The starting design is a 92-residue minibinder modelled against a DUF429 domain-containing protein from Betaproteobacteria. It meets the target mainly through an acidic loop and the helix that follows, helix 2, with further contacts from helix 4.

Target sequence: MSLIIGIDGCKSGWFAVWQNQDEVIETAIFQSMNNLKDFFIKSNQLIIGIDIPVVLSEVMPREADQLARKLLSKKASSIFTAPTPEMLEQPNYEKASLVSKKLIGKSMSLQSWYLFPKIRDVQTVLHHEDIKIFEIHPEVSFRAMNNENVIIESKKTAEGFKIRKFLLDKHFLNFNFDAIRNKYKKKDVMDNDILDALVVLWSTKRIVNNQALYLPEKPEKPNMQIVY

Starting binder sequence: HPPSPPPPDDDDDDDENFDDISEDNEDYAQSAMEDAADGVDGEDGEELKALIKEDRKLMREFNRSGGGDDPELRRRLQRNQRRLSRILLKHQ

This is the structural model for those sequences.
């Protein structure tokens, strides 16, 4: 039995959304990908969409990142540049930055450094035979949901939130944002984290239904792609 | 008389520039920086808290301006994060 899960990062770990057999949206927070695996995997195969780099390249930038930036145009800054495995292995920010300088002639941001624990966490379950993990970027997926038009309004504003929620309301029958919102404190899960996890779930369902698109279509490594 | 300092290496301001700031992940990164700062006492801890507050303010301006291509705002973010990184490195 396959379970389809959409995941976005949050302060407490990973915010996961999925649908039960009645298409009711279920949610949970997991501190780690191994906790998530242990909760679901018993008699399931897991098909996971996640908003974090999954398959990494020894070189930077990945073709997936470049194509996603091109697709997002004015919102290209939403695309996080995936690190290399060599950068992930470094014991501190300074050494990781030196690796970045050697590879591309530019330092690495603290923002990137503090995302490394989440990227490492995904690596711990990446090769499990009952888990398939797909990299999905919420803004790329929202663009697809929005008839291939980039949403210019920031997801952190009231206007940007309303646009994204409106799109999700059309694609998830019985989506009740307030019901989900009331289960979690804002410090643990932000409003936009809820919407991001849902659009990730939407793209993950498209993979299962053979409707997804891939950046790039023909990757240098298997599954080194952003999917939408 | 003391020995001459070595010449500066080639990693000037250009190689300290970075373009990997992402709107989508700034909340998590700021929370992780707050956790790191909580472990630092004294003047350095207080400066870290101020710099993290400024990072949050600058990111809110970034989000409200409708994009990540404001060069002045990006430069302010980069300068602020370089200061953060230097203090955090002292306390690894």
């Amino acid at each position: 039995m396959s379970l389809i899960i959409g995941i976005d990062g949050c302060k407490s770990g990973w915010f996961a959304v999925w649908q039960n057999q009645d298409e009711v949206i279920e949610t949970a927070i997991f501190q780690s990908m191994n906790n998530l695996k242990d909760f679901f995997i018993k008699s399931n195969q897991l098909i996971i969409g996640i908003d974090i780099p999954v398959v990494l390249s020894e070189v930077m930038p990945r073709e997936a990142d470049q194509l996603a930036r091109k697709l997002l145009s004015k919102k290209a800054s939403s695309i996080f540049t995936a690190p290399t495995p060599e950068m992930l292995e470094q014991p501190n920010y300074e050494k990781a930055s030196l690796v970045s300088k050697k590879l591309i002639g530019k330092s690495m941001s603290l923002q990137s450094w503090y995302l490394f624990p989440k990227i490492r966490d995904v690596q711990t379950v990446l090769h499990h035979e009952d888990i398939k993990i797909f990299e999905i970027h919420p803004e790329v997926s929202f663009r697809a949901m929005n008839n291939e038009n980039v949403i210019i309004e920031s997801k952190k504003t009231a206007e940007g939130f309303k646009i994204r929620k409106f799109l999700l309301d059309k694609h998830f029958l019985n989506f009740n944002f307030d019901a989900i919102r009331n289960k979690y404190k804002k410090k643990d899960v932000m409003d936009n984290d809820i919407l991001d996890a849902l659009v990730v779930l939407w793209s993950t369902k498209r993979i299962v239904n053979n409707q997804a698109l891939y950046l790039p279509e023909k990757p240098e490594k298997p599954n080194m792609q952003i999917v939408y | 008389h003391p020995p001459s300092p070595p010449p500066p290496d080639d990693d000037d301001d250009d190689d300290e520039n970075f373009d990997d700031i992402s709107e989508d992940n700034e909340d998590y990164a700021q929370s992780a920086m707050e956790d790191a700062a909580d472990g630092v006492d004294g003047e350095d801890g207080e400066e870290l808290k101020a710099l993290i507050k400024e990072d949050r303010k600058l990111m809110r301006e970034f989000n409200r301006s409708g994009g990540g291509d404001d060069p002045e705002l990006r430069r302010r973010l980069q300068r602020n994060q370089r200061r953060l990184s230097r203090i955090l490195l002292k306390h690894q």

The binder's loop runs along target residues K106 to S109. Helix 2 begins near the target's K75, K155 and K156 and continues across L115 and Y114, while helix 4 rests against the target's Y93, E94 and L110. All structures and changes in binding described here come from structure prediction, with no laboratory measurement.

The first variant, E23K, scores about level with the parent sequence. At the start of helix 2, the binder's E23 forms a salt bridge with target K75 and a hydrogen bond with target S154. Lysine gives up both and puts a like charge near K75, while its backbone bonds to target K156. Since even charge reversal is tolerated, the original salt bridge probably contributes little.

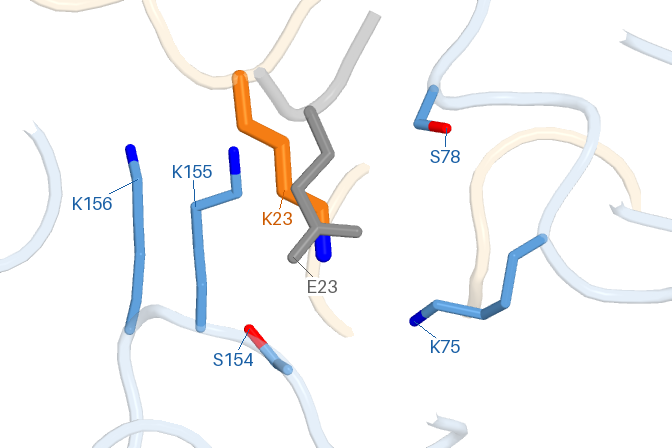
E23K near target K75, S154, K155 and K156, with the old side chain gray, the new one orange and target residues blue. Each close-up shows one of several predicted models, with close polar atoms joined by dashes; only those that persist from model to model count as bonds in the text.

L84E leaves predicted affinity essentially unchanged. The leucine in helix 4 lies against target L110, which glutamate only grazes. Elsewhere, binder D24 exchanges its salt bridge with target K155 for one with K75. The leucine contact may be minor, or the rearrangement may offset its loss.

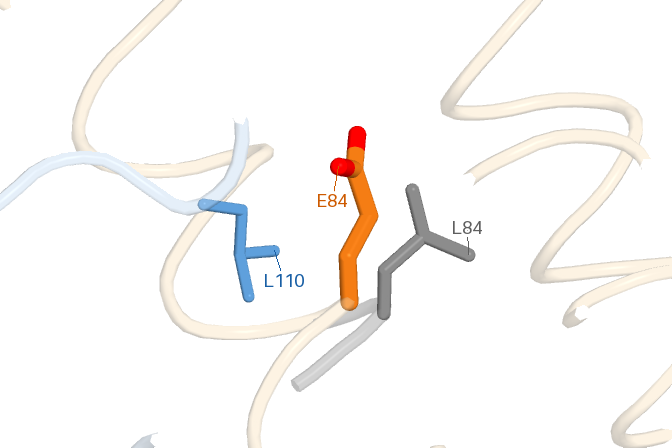
L84E beside target L110.

F18R is disfavored by the calculation. In the binder's loop, F18 rests on target M108 and S109, whereas arginine finds no lasting partner. Nearby D20 also loses hydrogen bonds to target S109. A nonpolar ring seems better suited to lying along this stretch than a flexible, charged side chain that prefers water.

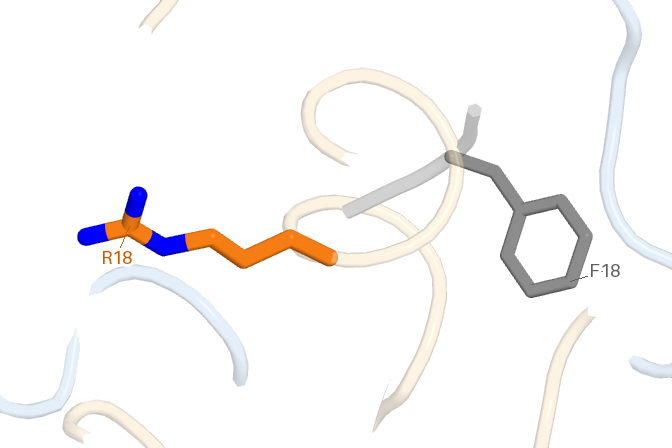
F18R, with the old binder laid onto the new pose and no target residue close enough to draw.

With F62Y, the calculation shows no clear preference. The phenylalanine in helix 3 only brushes target S77, and the hydroxyl of tyrosine turns this into a hydrogen bond. The binder's loop gains backbone bonds to target S107 but loses bonds from D20 to target S109, so the gains and losses may cancel.

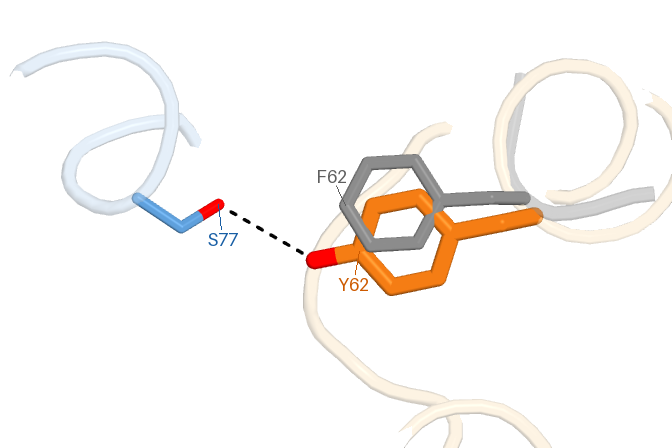
F62Y beside target S77.

D20L scores much the same as the parent sequence. The loop aspartate hydrogen-bonds to target S109 and S112, including the backbone of S109. Leucine cannot make these bonds and has only a glancing contact with target S77, while binder S22 settles against target S78. The aspartate's polar network therefore appears dispensable in this background.

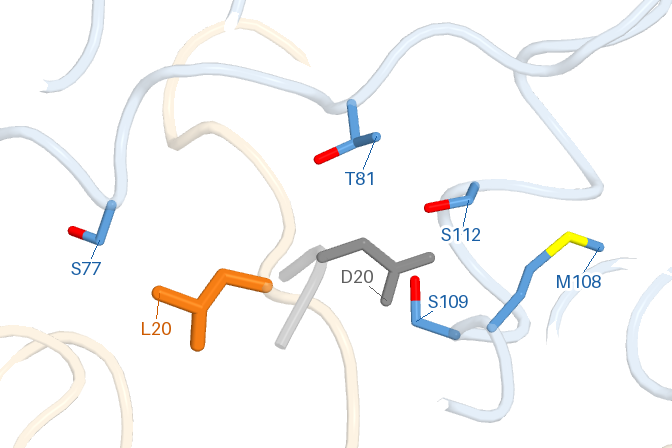
D20L among target S77, T81, M108, S109 and S112.

Predicted affinity increases with L89F. In helix 4, leucine lies against target E94, but phenylalanine meets target Y93 instead. An aromatic neighbor plausibly suits a nonpolar side chain better than a glutamate does. A salt bridge also appears between binder E16 and target K101. L89F becomes part of the parent sequence.

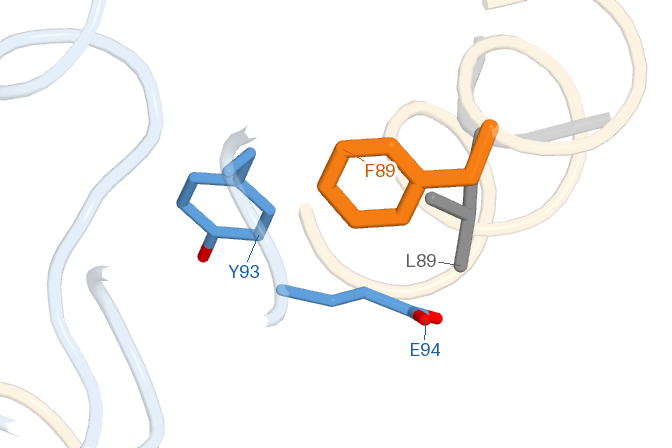
L89F beside target Y93 and E94.

E26H scores above this new parent. Although E26 of helix 2 pairs with target K156 in the starting model, it has no stable partner once L89F is present. Histidine lies against target L115, and neighboring binder D27 gains contact with target M190 while approaching the like-charged D193. The likely benefit is that a largely neutral ring, able both to cover nonpolar surface and to form hydrogen bonds, replaces an unpaired charge. The edit is kept.

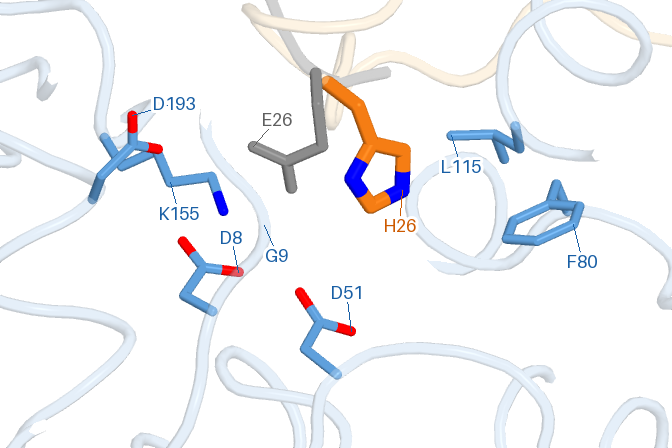
E26H with target L115 and the surrounding D8, G9, D51, F80, K155 and D193.

A32Q makes no appreciable difference to predicted affinity. Both alanine and glutamine at this helix 2 position rest on target Y114, so the site accepts a longer side chain without giving it a new partner. Elsewhere, binder D20 gains a hydrogen bond to the backbone of target T81, and binder H26 leaves target L115. Alanine stays.

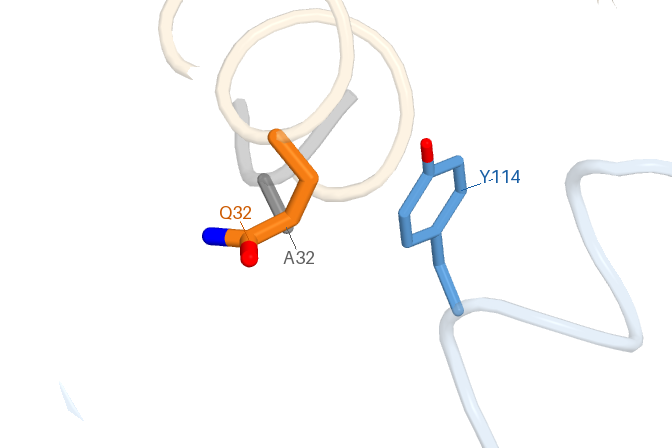
A32Q against target Y114.

The calculation is similarly indifferent to N25T. In the parent, N25 of helix 2 bonds through its backbone to target K156. Threonine, with its methyl group, instead contacts target F80 and L115. The pose shifts, adding loop contacts with target I104 and S107 but breaking the salt bridge between binder E23 and target K75. This looks like an even exchange, and asparagine is retained.

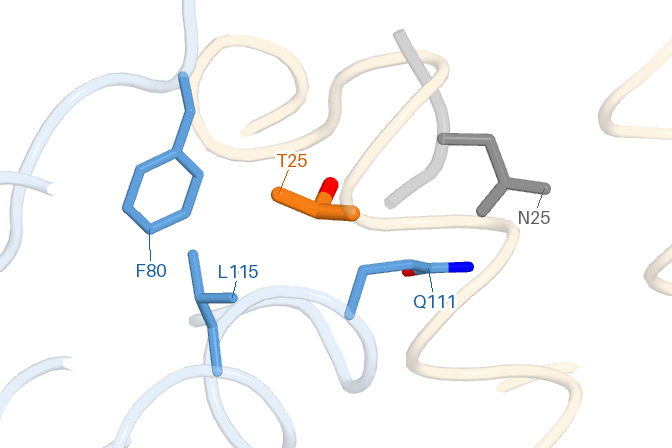
N25T near target F80, Q111 and L115.

Y28W is favored by the calculation. The tyrosine in helix 2 already sits among target G9, C10, L115 and K118. Tryptophan keeps these neighbors and also reaches target I52, although binder S85 loses touch with target L110. The larger ring probably fills this mostly nonpolar site more completely. Y28W joins L89F and E26H in the parent sequence.

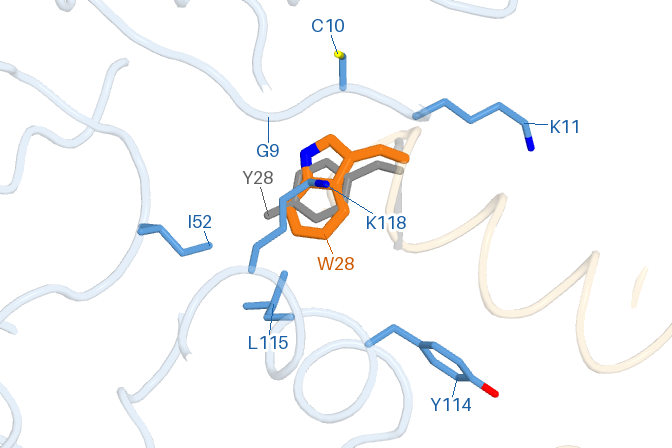
Y28W among target G9, C10, K11, I52, Y114, L115 and K118.

Predicted affinity decreases sharply with S22L. Just before helix 2, the binder's serine lies against target F80, hydrogen-bonds to the backbone of target S77 and uses its own backbone to bond to target Q111. Leucine keeps only the F80 contact, and binder E23 and D24 both lose contact with target S78. A small, polar residue seems to fit this junction, where a larger nonpolar one may unseat the start of the helix.

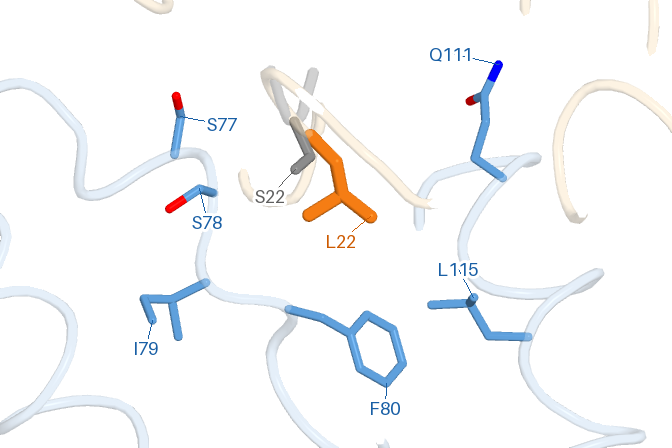
S22L near target S77, S78, I79, F80, Q111 and L115.

F89W scores far below the parent sequence. By this stage, F89 in helix 4 touches target L110 and Y114 as well as Y93. Tryptophan retains only Y93, and binder L84 and Q92 lose their respective contacts with target L110 and N92. Taken with the earlier leucine, this suggests a site that rewards an aromatic ring but cannot seat the larger indole well.

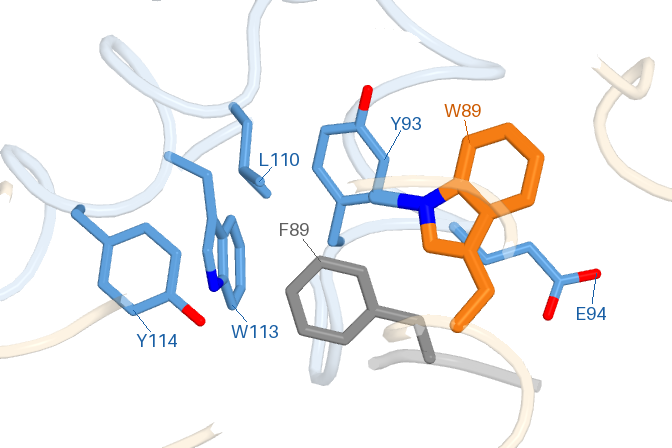
F89W near target Y93, E94, L110, W113 and Y114.

D24Y lowers predicted affinity. The aspartate in helix 2 forms a salt bridge with target K155, though it also lies near the target's acidic E139 and D196. Tyrosine hydrogen-bonds to target D51, K155 and D196 and lies against H137, P138 and E139, among others. These richer contacts do not explain the decline. Possibly the lost salt bridge, or the cost of burying charged groups under a ring, outweighs them.

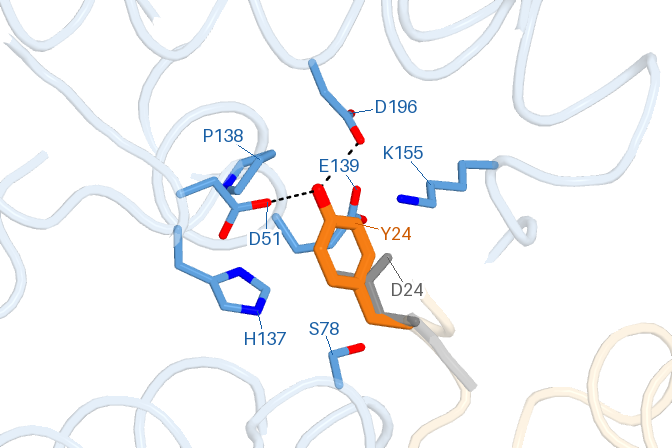
D24Y among target D51, S78, H137, P138, E139, K155 and D196.

The variant S22P scores below the parent. Proline rests against target F80 and Q111, but it has neither a hydroxyl nor a backbone NH, and serine's hydrogen bonds to target S77 and Q111 disappear. As with leucine, binder E23 and D24 lose contact with target S78. The penalty is smaller than for leucine, which would fit a junction that is sensitive to bulk as well as polarity.

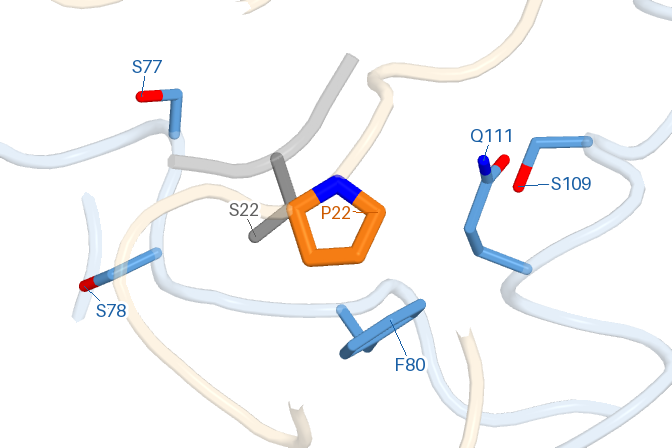
S22P near target S77, S78, F80, S109 and Q111.

H26N is strongly disfavored by the calculation. Histidine in helix 2 lies against target L115, whereas asparagine holds no consistent contact, and binder E23 and D24 again come away from target S78. Since both glutamate and asparagine fare worse than histidine, removing a negative charge is evidently not enough. The ring itself probably matters.

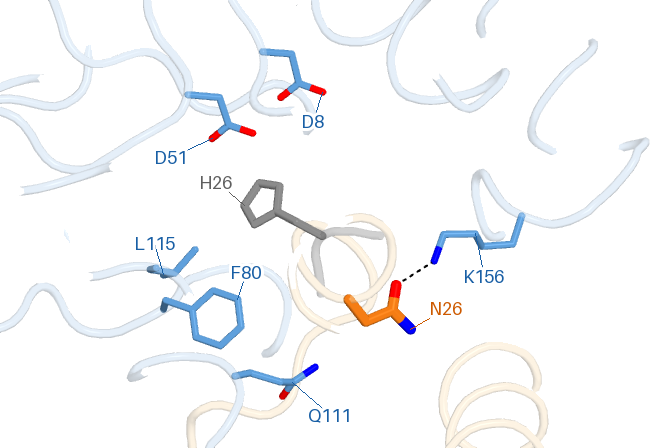
H26N near target D8, D51, F80, Q111, L115 and K156.

Predicted affinity rises with E16I, and the edit is kept. In the parent, this loop glutamate only skims target K106, and isoleucine has similarly faint contacts with K106, S107 and S109, so direct packing does not explain the gain. The pose shifts, however: binder D15 and D19 form backbone-to-backbone hydrogen bonds with target S107 and T81, respectively, and binder N17 meets target I104. Binder S22 gives up its bonds to target S77 and Q111. Isoleucine, being branched near the backbone, may encourage an extended loop that pairs more readily with the target.

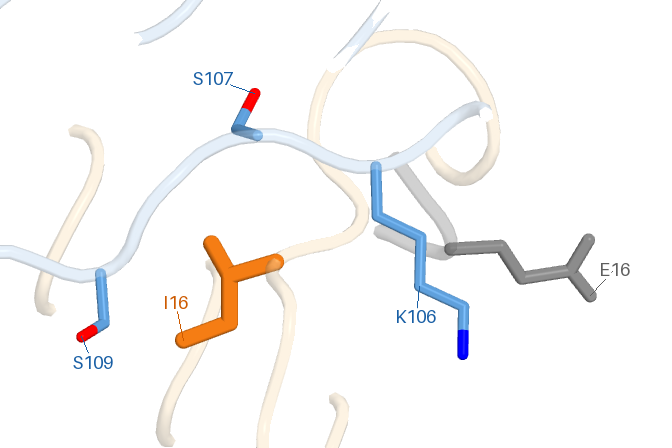
E16I near target K106, S107 and S109, with the old binder laid onto the new pose.

The best design overall carries E16I/E26H/Y28W/L89F, and its predicted binding is far stronger than that of the starting design.

Final binder sequence: HPPSPPPPDDDDDDDINFDDISEDNHDWAQSAMEDAADGVDGEDGEELKALIKEDRKLMREFNRSGGGDDPELRRRLQRNQRRLSRILFKHQ

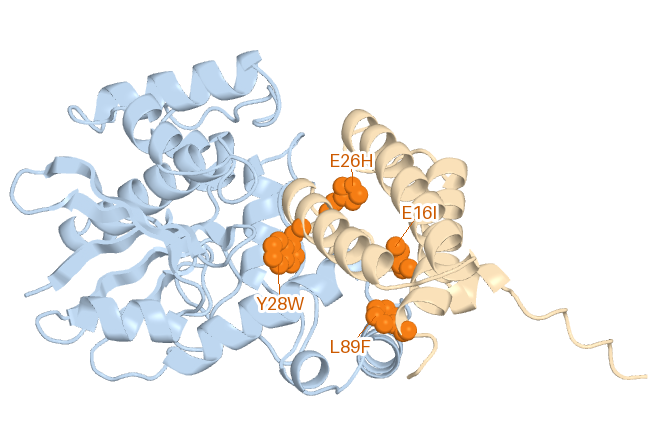
The final complex, with the target pale blue, the binder pale orange and side chains that differ from the start shown as orange spheres.

The predictions favor a binder that lays rings of suitable size on the target's nonpolar surfaces. Binder position 28 prefers tryptophan, which in the final model sits among target C10, K11, Y114, L115 and K118. Position 89 prefers phenylalanine against target Y93 and L110, with both leucine and tryptophan scoring lower. Position 26 prefers histidine, which contacts target L115 in earlier models and hydrogen-bonds to target Q111 in the final one.

In the binder's loop, the calculation favors isoleucine at 16, phenylalanine over arginine at 18, and serine at 22 beside target F80. Serine's hydrogen bonds are absent from the final model, so its small size may be its more lasting advantage. Backbone bonds to target S107 and T81 hold the loop in that model, and binder D24 keeps its salt bridge with target K155.

Binder positions 20, 23, 25, 32, 62 and 84 each tolerate the one replacement tried, without a predicted gain. The predictions argue against leucine or proline at 22, tyrosine at 24, asparagine at 26 and tryptophan at 89, and against choosing a side chain simply because it is larger or offers more hydrogen bonds.